# Side-chain replacements in a minibinder against 8-oxo-dGTP diphosphatase

The target was 8-oxo-dGTP diphosphatase from Actinomycetota.

Target sequence: MSRRPSAHPRLRVRTLDSTPCPRPAVRAPAAACVDPVRRDRVDPGPYDAGVISPDAPRLIVAAAIVDHLERPRTILAARRSAPKSLAGRWEFPGGKIEAGETPQAALHRELAEELGVEVSLGDRLPGPESGWPVANGYRMHVWFARITSGVPAPLQDHDELRWLTLPEAFSVPWLEPDVPIVTALLDELSA

Starting binder sequence: PPPRSRRLRNFLRFLREFKEHRRERRGRRPAAFSEALIYFILKYAREAGFSEEEIEIVERFLRQ

All structures and binding effects here are model predictions, and experiments might show otherwise.

## Round 1: Arg25 to Glu and Leu37 to Met

Arg25, in the binder's first helix, became Glu, and Leu37, in its second, became Met. Neither had assignable contacts, since the starting design, the first parent, had no reliable placement on the target. Predicted binding strength shrank. The variant also lacked a dependable pose, leaving the loss unexplained, and was dropped.

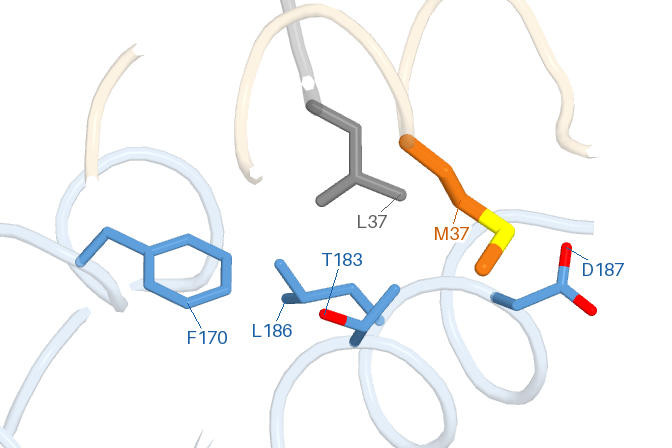
Leu37 to Met near target Phe170, Thr183, Leu186 and Asp187, with the old side chain gray, the new one orange and target residues blue. The close-ups each come from a single predicted structure, whose polar contacts are dashed; a bond that most other predictions lack is treated as absent in the text.

## Round 2: Phe18 to Leu

Phe18, in the first helix of the still unplaced binder, became Leu. Carrying this replacement, the binder formed a far stronger predicted interaction and became the parent. A defined pose emerged, with Leu18 against target Trp132, Pro180, Thr183 and Ala184. The smaller, branched side chain probably fitted this largely nonpolar patch better than a rigid ring.

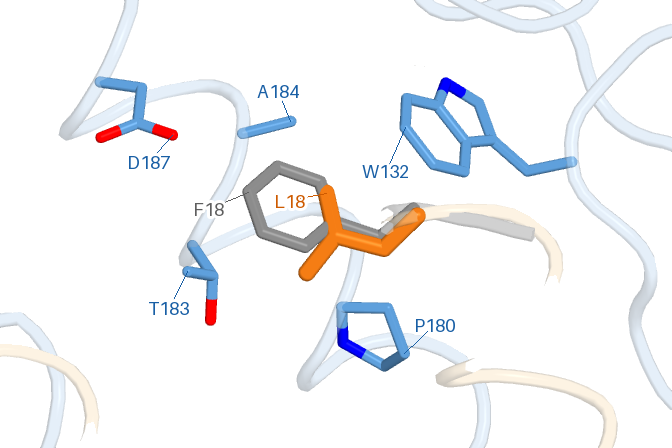
Phe18 to Leu with target Trp132, Pro180, Thr183, Ala184 and Asp187.

## Round 3: Leu37 to Phe and Phe40 to Glu

In the binder's second helix, Leu37 had touched target Thr183 and Leu186, and Phe40 had rested on target Phe170. Changing them to Phe and Glu, respectively, was predicted to make binding much weaker, and the parent was kept. The variant had no credible pose. Trading an aromatic contact for a charge was a plausible cause, although added bulk at position 37 may have contributed.

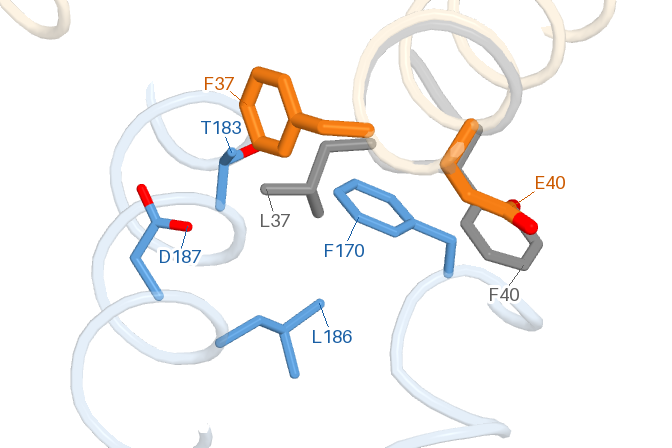
Leu37 to Phe and Phe40 to Glu, superimposed, with target Phe170, Thr183, Leu186 and Asp187.

## Round 4: Arg13 to Val and Phe14 to Arg

Arg13, which grazed target Pro133, became Val, and its first-helix neighbour Phe14, which lay against target Pro133, Glu176, Pro177 and Pro180, became Arg. The predicted result was a loss relative to the parent, which stayed. Val13 made no lasting contact, Arg14 reached only Pro177, and binder Tyr44 lost its contacts with target Pro173 and Trp174. The proline-rich surface probably suited a ring better than a flexible, charged chain.

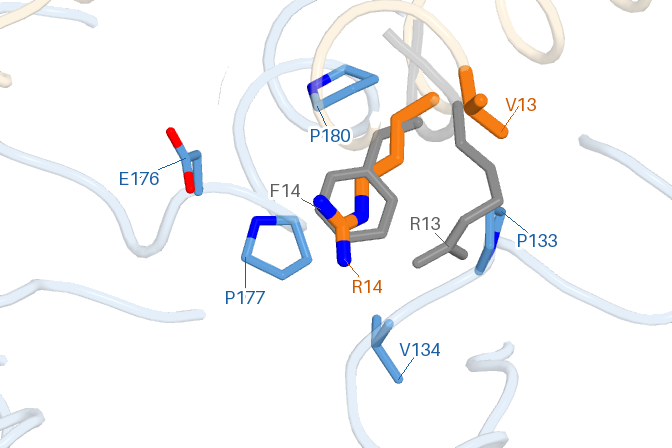
Arg13 to Val and Phe14 to Arg with target Pro133, Val134, Glu176, Pro177 and Pro180.

## Round 5: Arg26 to Tyr

Arg26, late in the binder's first helix, had no consistent target contact. The binder bearing Tyr there outperformed the parent in the prediction and succeeded it. Tyr26 lay against target Asp187 and hydrogen-bonded to target Glu188. Its stiffer side chain may have presented a donor to this acidic edge more steadily than Arg had.

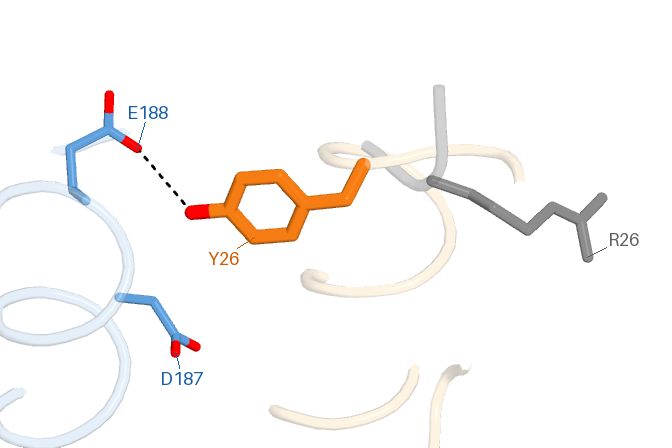
Arg26 to Tyr with target Asp187 and Glu188.

## Round 6: Arg22 to Glu and Phe40 to Tyr

Binder Arg22, which formed a salt bridge with target Asp187, became Glu, while binder Phe40, the partner of target Phe170, became Tyr. Judged against the parent, the variant's modelled hold was far looser, and it was discarded. No trustworthy pose remained. Glu22 would have turned attraction to Asp187 into repulsion, though the extra hydroxyl at position 40 could not be excluded as a cause.

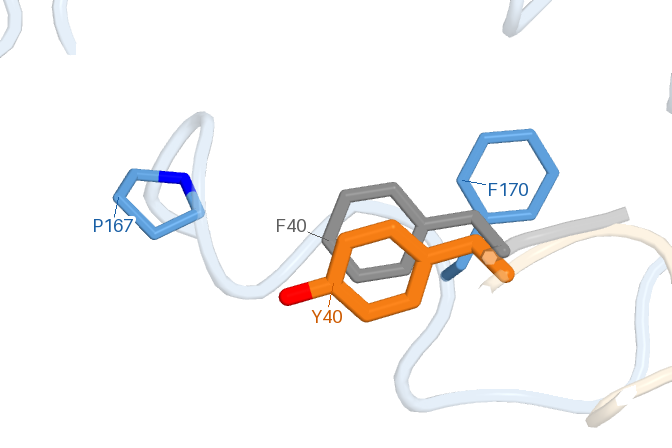
Phe40 to Tyr, superimposed, with target Pro167 and Phe170.

## Round 7: Tyr44 to Glu

Tyr44, in the binder's second helix, had contacted target Pro173, Trp174, Glu176 and Val179 and hydrogen-bonded to target Arg89 and the backbone of Trp174 and Glu176. For the Glu variant, computed binding strength fell sharply, so Tyr stayed. The binder could no longer be placed reliably. Glu probably failed to fill the space left by the ring and brought a negative charge close to Glu176.

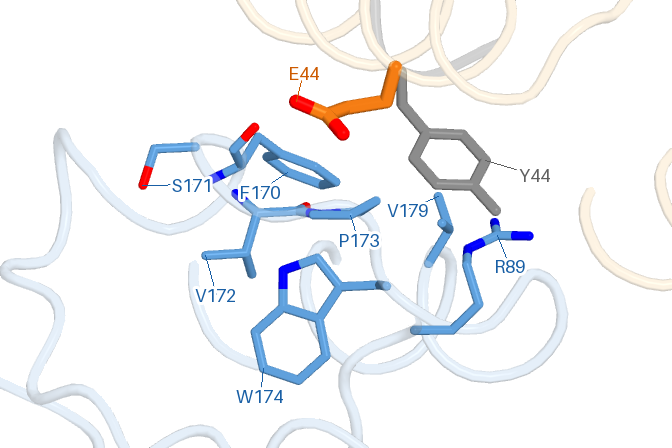
Tyr44 to Glu, superimposed, with target Arg89, Pro173, Trp174 and Val179.

## Round 8: His21 to Tyr and Tyr26 to Arg

In the first helix, His21 had touched target Pro126, Gly127 and Trp132, while Tyr26 had engaged target Asp187 and Glu188. Carrying Tyr21 and Arg26, the binder formed a much weaker predicted interaction than the parent and was set aside. Tyr21 kept Pro126 and Gly127 but lost Trp132, and Arg26 merely brushed Asp187. Undoing the round 5 gain probably explained part of the loss, and the larger ring at position 21 may have added to it.

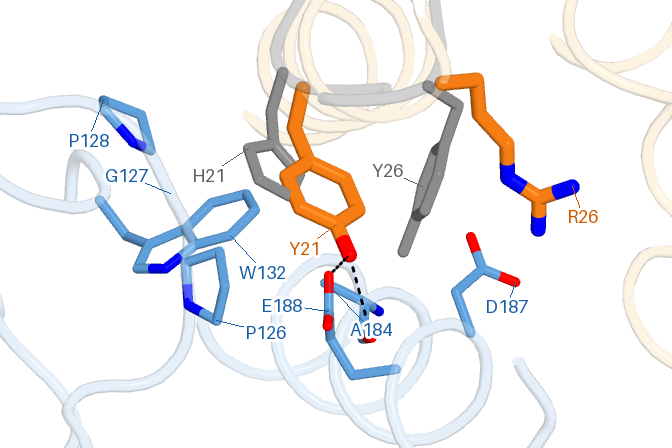
His21 to Tyr and Tyr26 to Arg with target Pro126, Gly127, Trp132, Asp187 and Glu188.

## Round 9: Leu15 to Met

Leu15, in the first helix, had only skimmed target Pro180. Replacing it with Met was predicted to leave binding about the same, and Leu was retained. Met15 made fuller contact with Pro180, and binder Arg25 came to rest on target Glu188. These additions apparently mattered little.

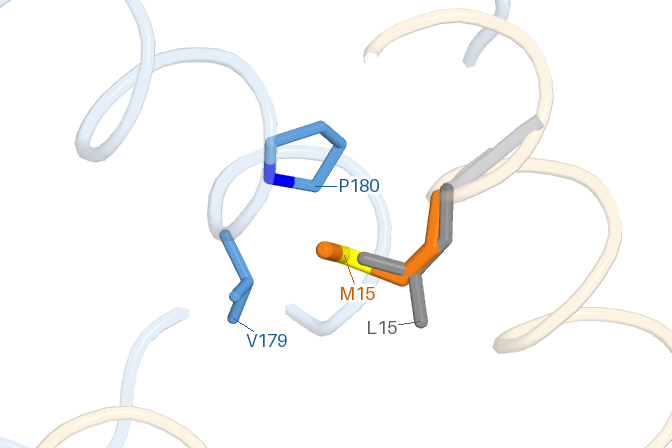
Leu15 to Met with target Val179 and Pro180.

## Round 10: Arg13 to Glu and Ile41 to Thr

Binder Arg13, lightly touching target Pro133, became Glu, and second-helix Ile41, lightly touching target Val179 and Thr183, became Thr. The computed result was a large loss relative to the parent, which was kept. The variant had no settled pose. Such marginal contacts did not explain the drop, although a smaller, polar residue at position 41 might have loosened packing between the binder's helices.

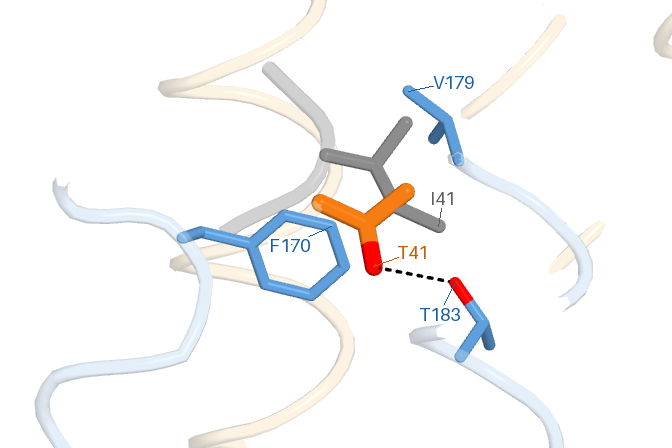
Ile41 to Thr with target Phe170, Val179 and Thr183.

## Round 11: Phe14 to Val and Tyr26 to Asn

Binder Phe14 had covered target Pro133, Glu176, Pro177 and Pro180, and binder Tyr26 had met target Asp187 and Glu188. The binder bearing Val14 and Asn26 greatly underperformed the parent in the model and was dropped. Its placement became uncertain. Both shorter side chains may have fallen short of their partners, but their separate effects were unknown.

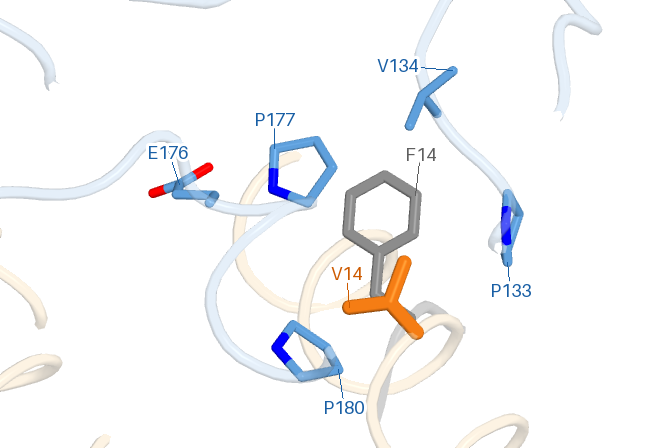
Phe14 to Val with target Pro133, Val134, Glu176, Pro177 and Pro180.

## Round 12: Phe40 to Ile and Phe50 to Leu

Phe40, which contacted target Phe170, became Ile, and Phe50, a binder loop residue touching target Glu176, became Leu. Against the parent, the predicted hold was much looser, and neither replacement was kept. No dependable pose was found. Both positions remained hydrophobic, suggesting that ring size or shape mattered at one or both.

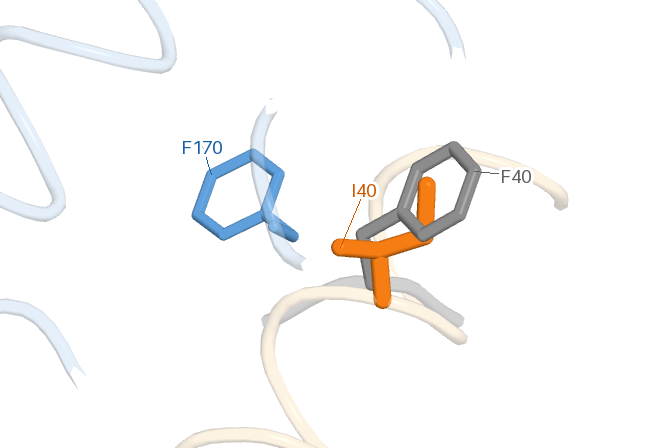
Phe40 to Ile, superimposed, with target Phe170.

## Round 13: Glu35 to Pro

Glu35, early in the binder's second helix, had no lasting target contact and became Pro. Predicted binding strength declined, and the parent stayed. Pro35 made no steady contact either, so the interface offered no explanation. Proline lacks a backbone amide hydrogen and may have distorted the helix.

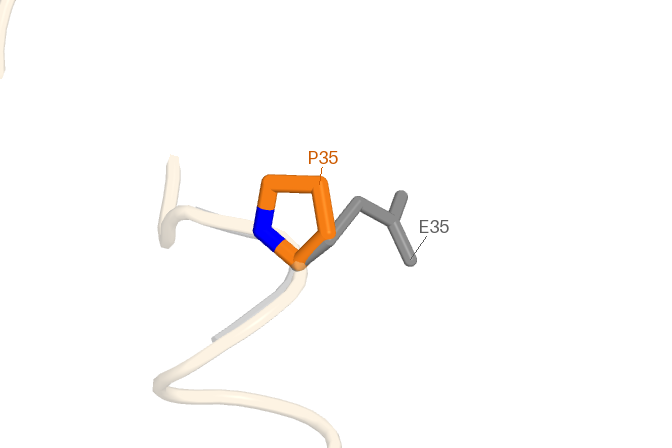
Glu35 to Pro, superimposed, with no target residue near enough to be drawn.

## Round 14: Arg13 to Tyr and Phe14 to Tyr

Binder Arg13 had grazed target Pro133, and binder Phe14 had lain across target Pro133, Glu176, Pro177 and Pro180. Carrying Tyr at both positions, the binder formed a stronger modelled interaction and became the parent. Tyr13 rested on Pro133 and hydrogen-bonded to target Arg139, while Tyr14 kept the earlier contacts and added target Val134. Flat rings stack well on prolines, which probably helped, but neither replacement was tested alone.

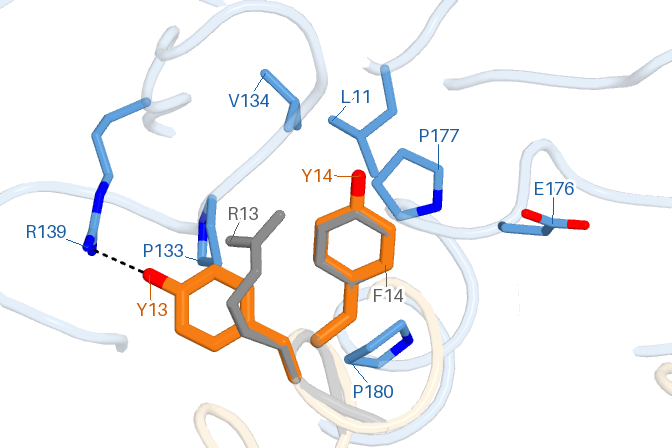
Arg13 to Tyr and Phe14 to Tyr, superimposed, with target Pro133, Val134, Arg139, Glu176, Pro177 and Pro180.

## Round 15: Tyr44 to Trp and Glu47 to Arg

In the second helix, Tyr44 had packed and hydrogen-bonded along the target's Pro173 to Val179 stretch and bonded to target Arg89, whereas Glu47 had no regular partner. Introducing Trp44 and Arg47 was predicted to tighten binding, and both were carried forward.

Trp44 kept the packing and the bond to the Trp174 backbone, but lost the bonds to Arg89 and the Glu176 backbone. Arg47 brushed target Phe170 and Ser171. Elsewhere, binder Ile41 gained contact with Phe170, and binder Arg7 stopped packing against Glu176. The broader ring may have outweighed the lost bonds, though the charge reversal at position 47 could also have helped.

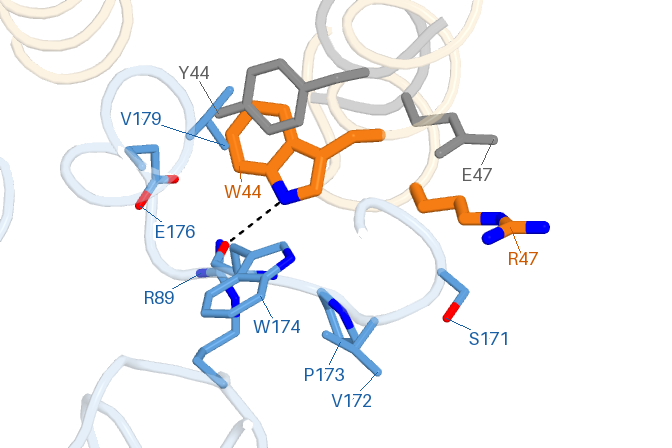
Tyr44 to Trp and Glu47 to Arg with target Arg89, Ser171, Pro173, Trp174, Glu176 and Val179.

## Round 16: Asn10 to Glu and Leu37 to His

First-helix Asn10, which had no stable target contact, became Glu, and binder Leu37, which touched target Thr183, became His. The prediction was a large loss relative to the parent, which was retained. The binder shifted on the target, with His37 now against target Val179 and Glu10 still unpartnered. The displacement probably disturbed the wider interface.

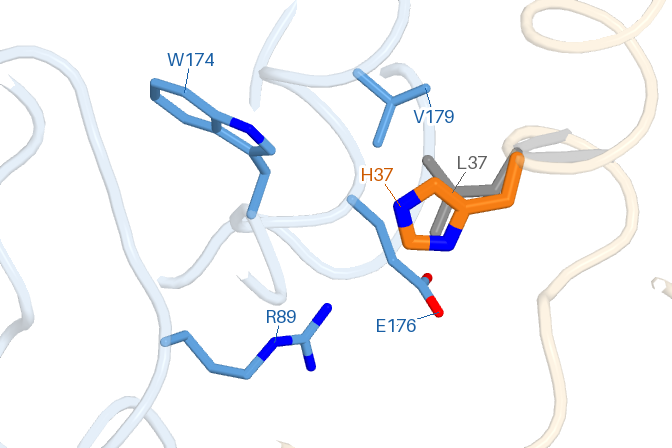
Leu37 to His, superimposed, with target Arg89, Trp174, Glu176 and Val179.

## Round 17: Asn10 to Glu

The binder's unpartnered Asn10 was replaced with Glu alone. This variant performed like the parent in the prediction and was not adopted. Glu10 formed no steady contact, which probably explained the tolerance. A new hydrogen bond from binder Arg47 to the backbone of target Ser171 brought no evident benefit.

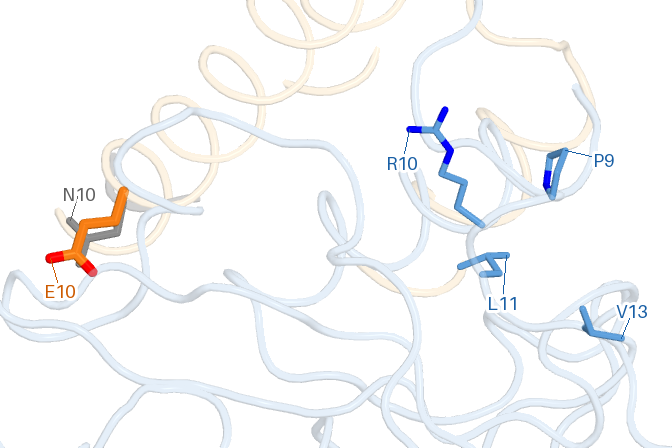
Asn10 to Glu with target Pro9, Arg10, Leu11 and Val13.

## Round 18: Leu37 to His

Binder Leu37, in contact with target Thr183, was replaced with His alone. The predicted hold was neither firmer nor looser than the parent's, and Leu stayed. His37 touched target Thr183 and Leu186 and hydrogen-bonded to target Asp187, perhaps offsetting the cost of burying a polar ring. The two replacements of round 16 were thus tolerated separately but not together, for reasons the contacts did not reveal.

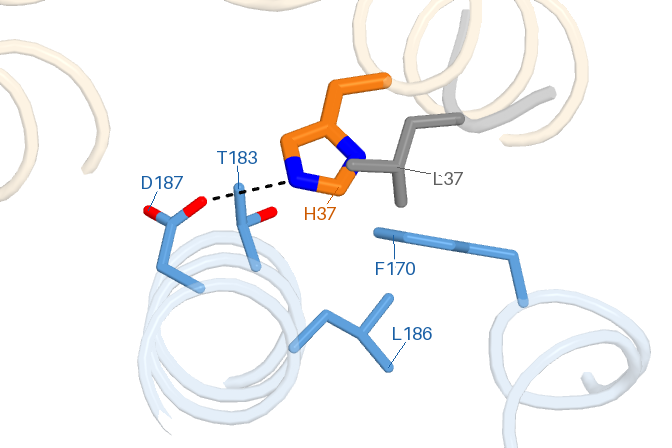
Leu37 to His with target Phe170, Thr183, Leu186 and Asp187.

## Final design and target preferences

The best design came from round 15 and carried Phe18 to Leu, Arg26 to Tyr, Arg13 to Tyr, Phe14 to Tyr, Tyr44 to Trp and Glu47 to Arg. It had a confidently modelled interface and far better predicted binding than the start.

Final binder sequence: PPPRSRRLRNFLYYLRELKEHRRERYGRRPAAFSEALIYFILKWARRAGFSEEEIEIVERFLRQ

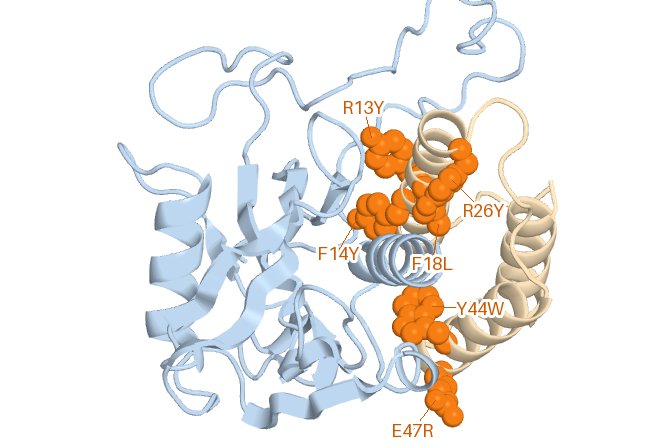
The final complex, with the target pale blue, the binder pale orange and side chains that differ from the start as orange spheres.

The predictions favored a largely nonpolar, ring-rich binding face. Binder position 18 did far better with Leu than Phe against target Trp132 and Pro180, and position 44 called for a large aromatic beside target Pro173 and Trp174. Paired replacements also pointed to aromatics at binder positions 13 and 14 over the target's prolines, His at 21 against target Trp132, and Phe at 40 against target Phe170.

Polar contacts lined this face. In the final model, binder Tyr13 and Glu17 met target Arg139, binder Arg7 and Arg22 paired with target Glu176 and Asp187, respectively, and binder Arg25 and Tyr26 engaged target Glu188. Of these, only Tyr26 was shown to help on its own.

The predictions disfavored Glu at binder position 44 and Pro at 35. With less certainty, they argued against acids at 22 or 40, Thr at 41, and removing the rings at 14, 26, 40 or 50. Positions 10, 15 and 37 each tolerated a single replacement, but Glu10 and His37 together were strongly disfavored.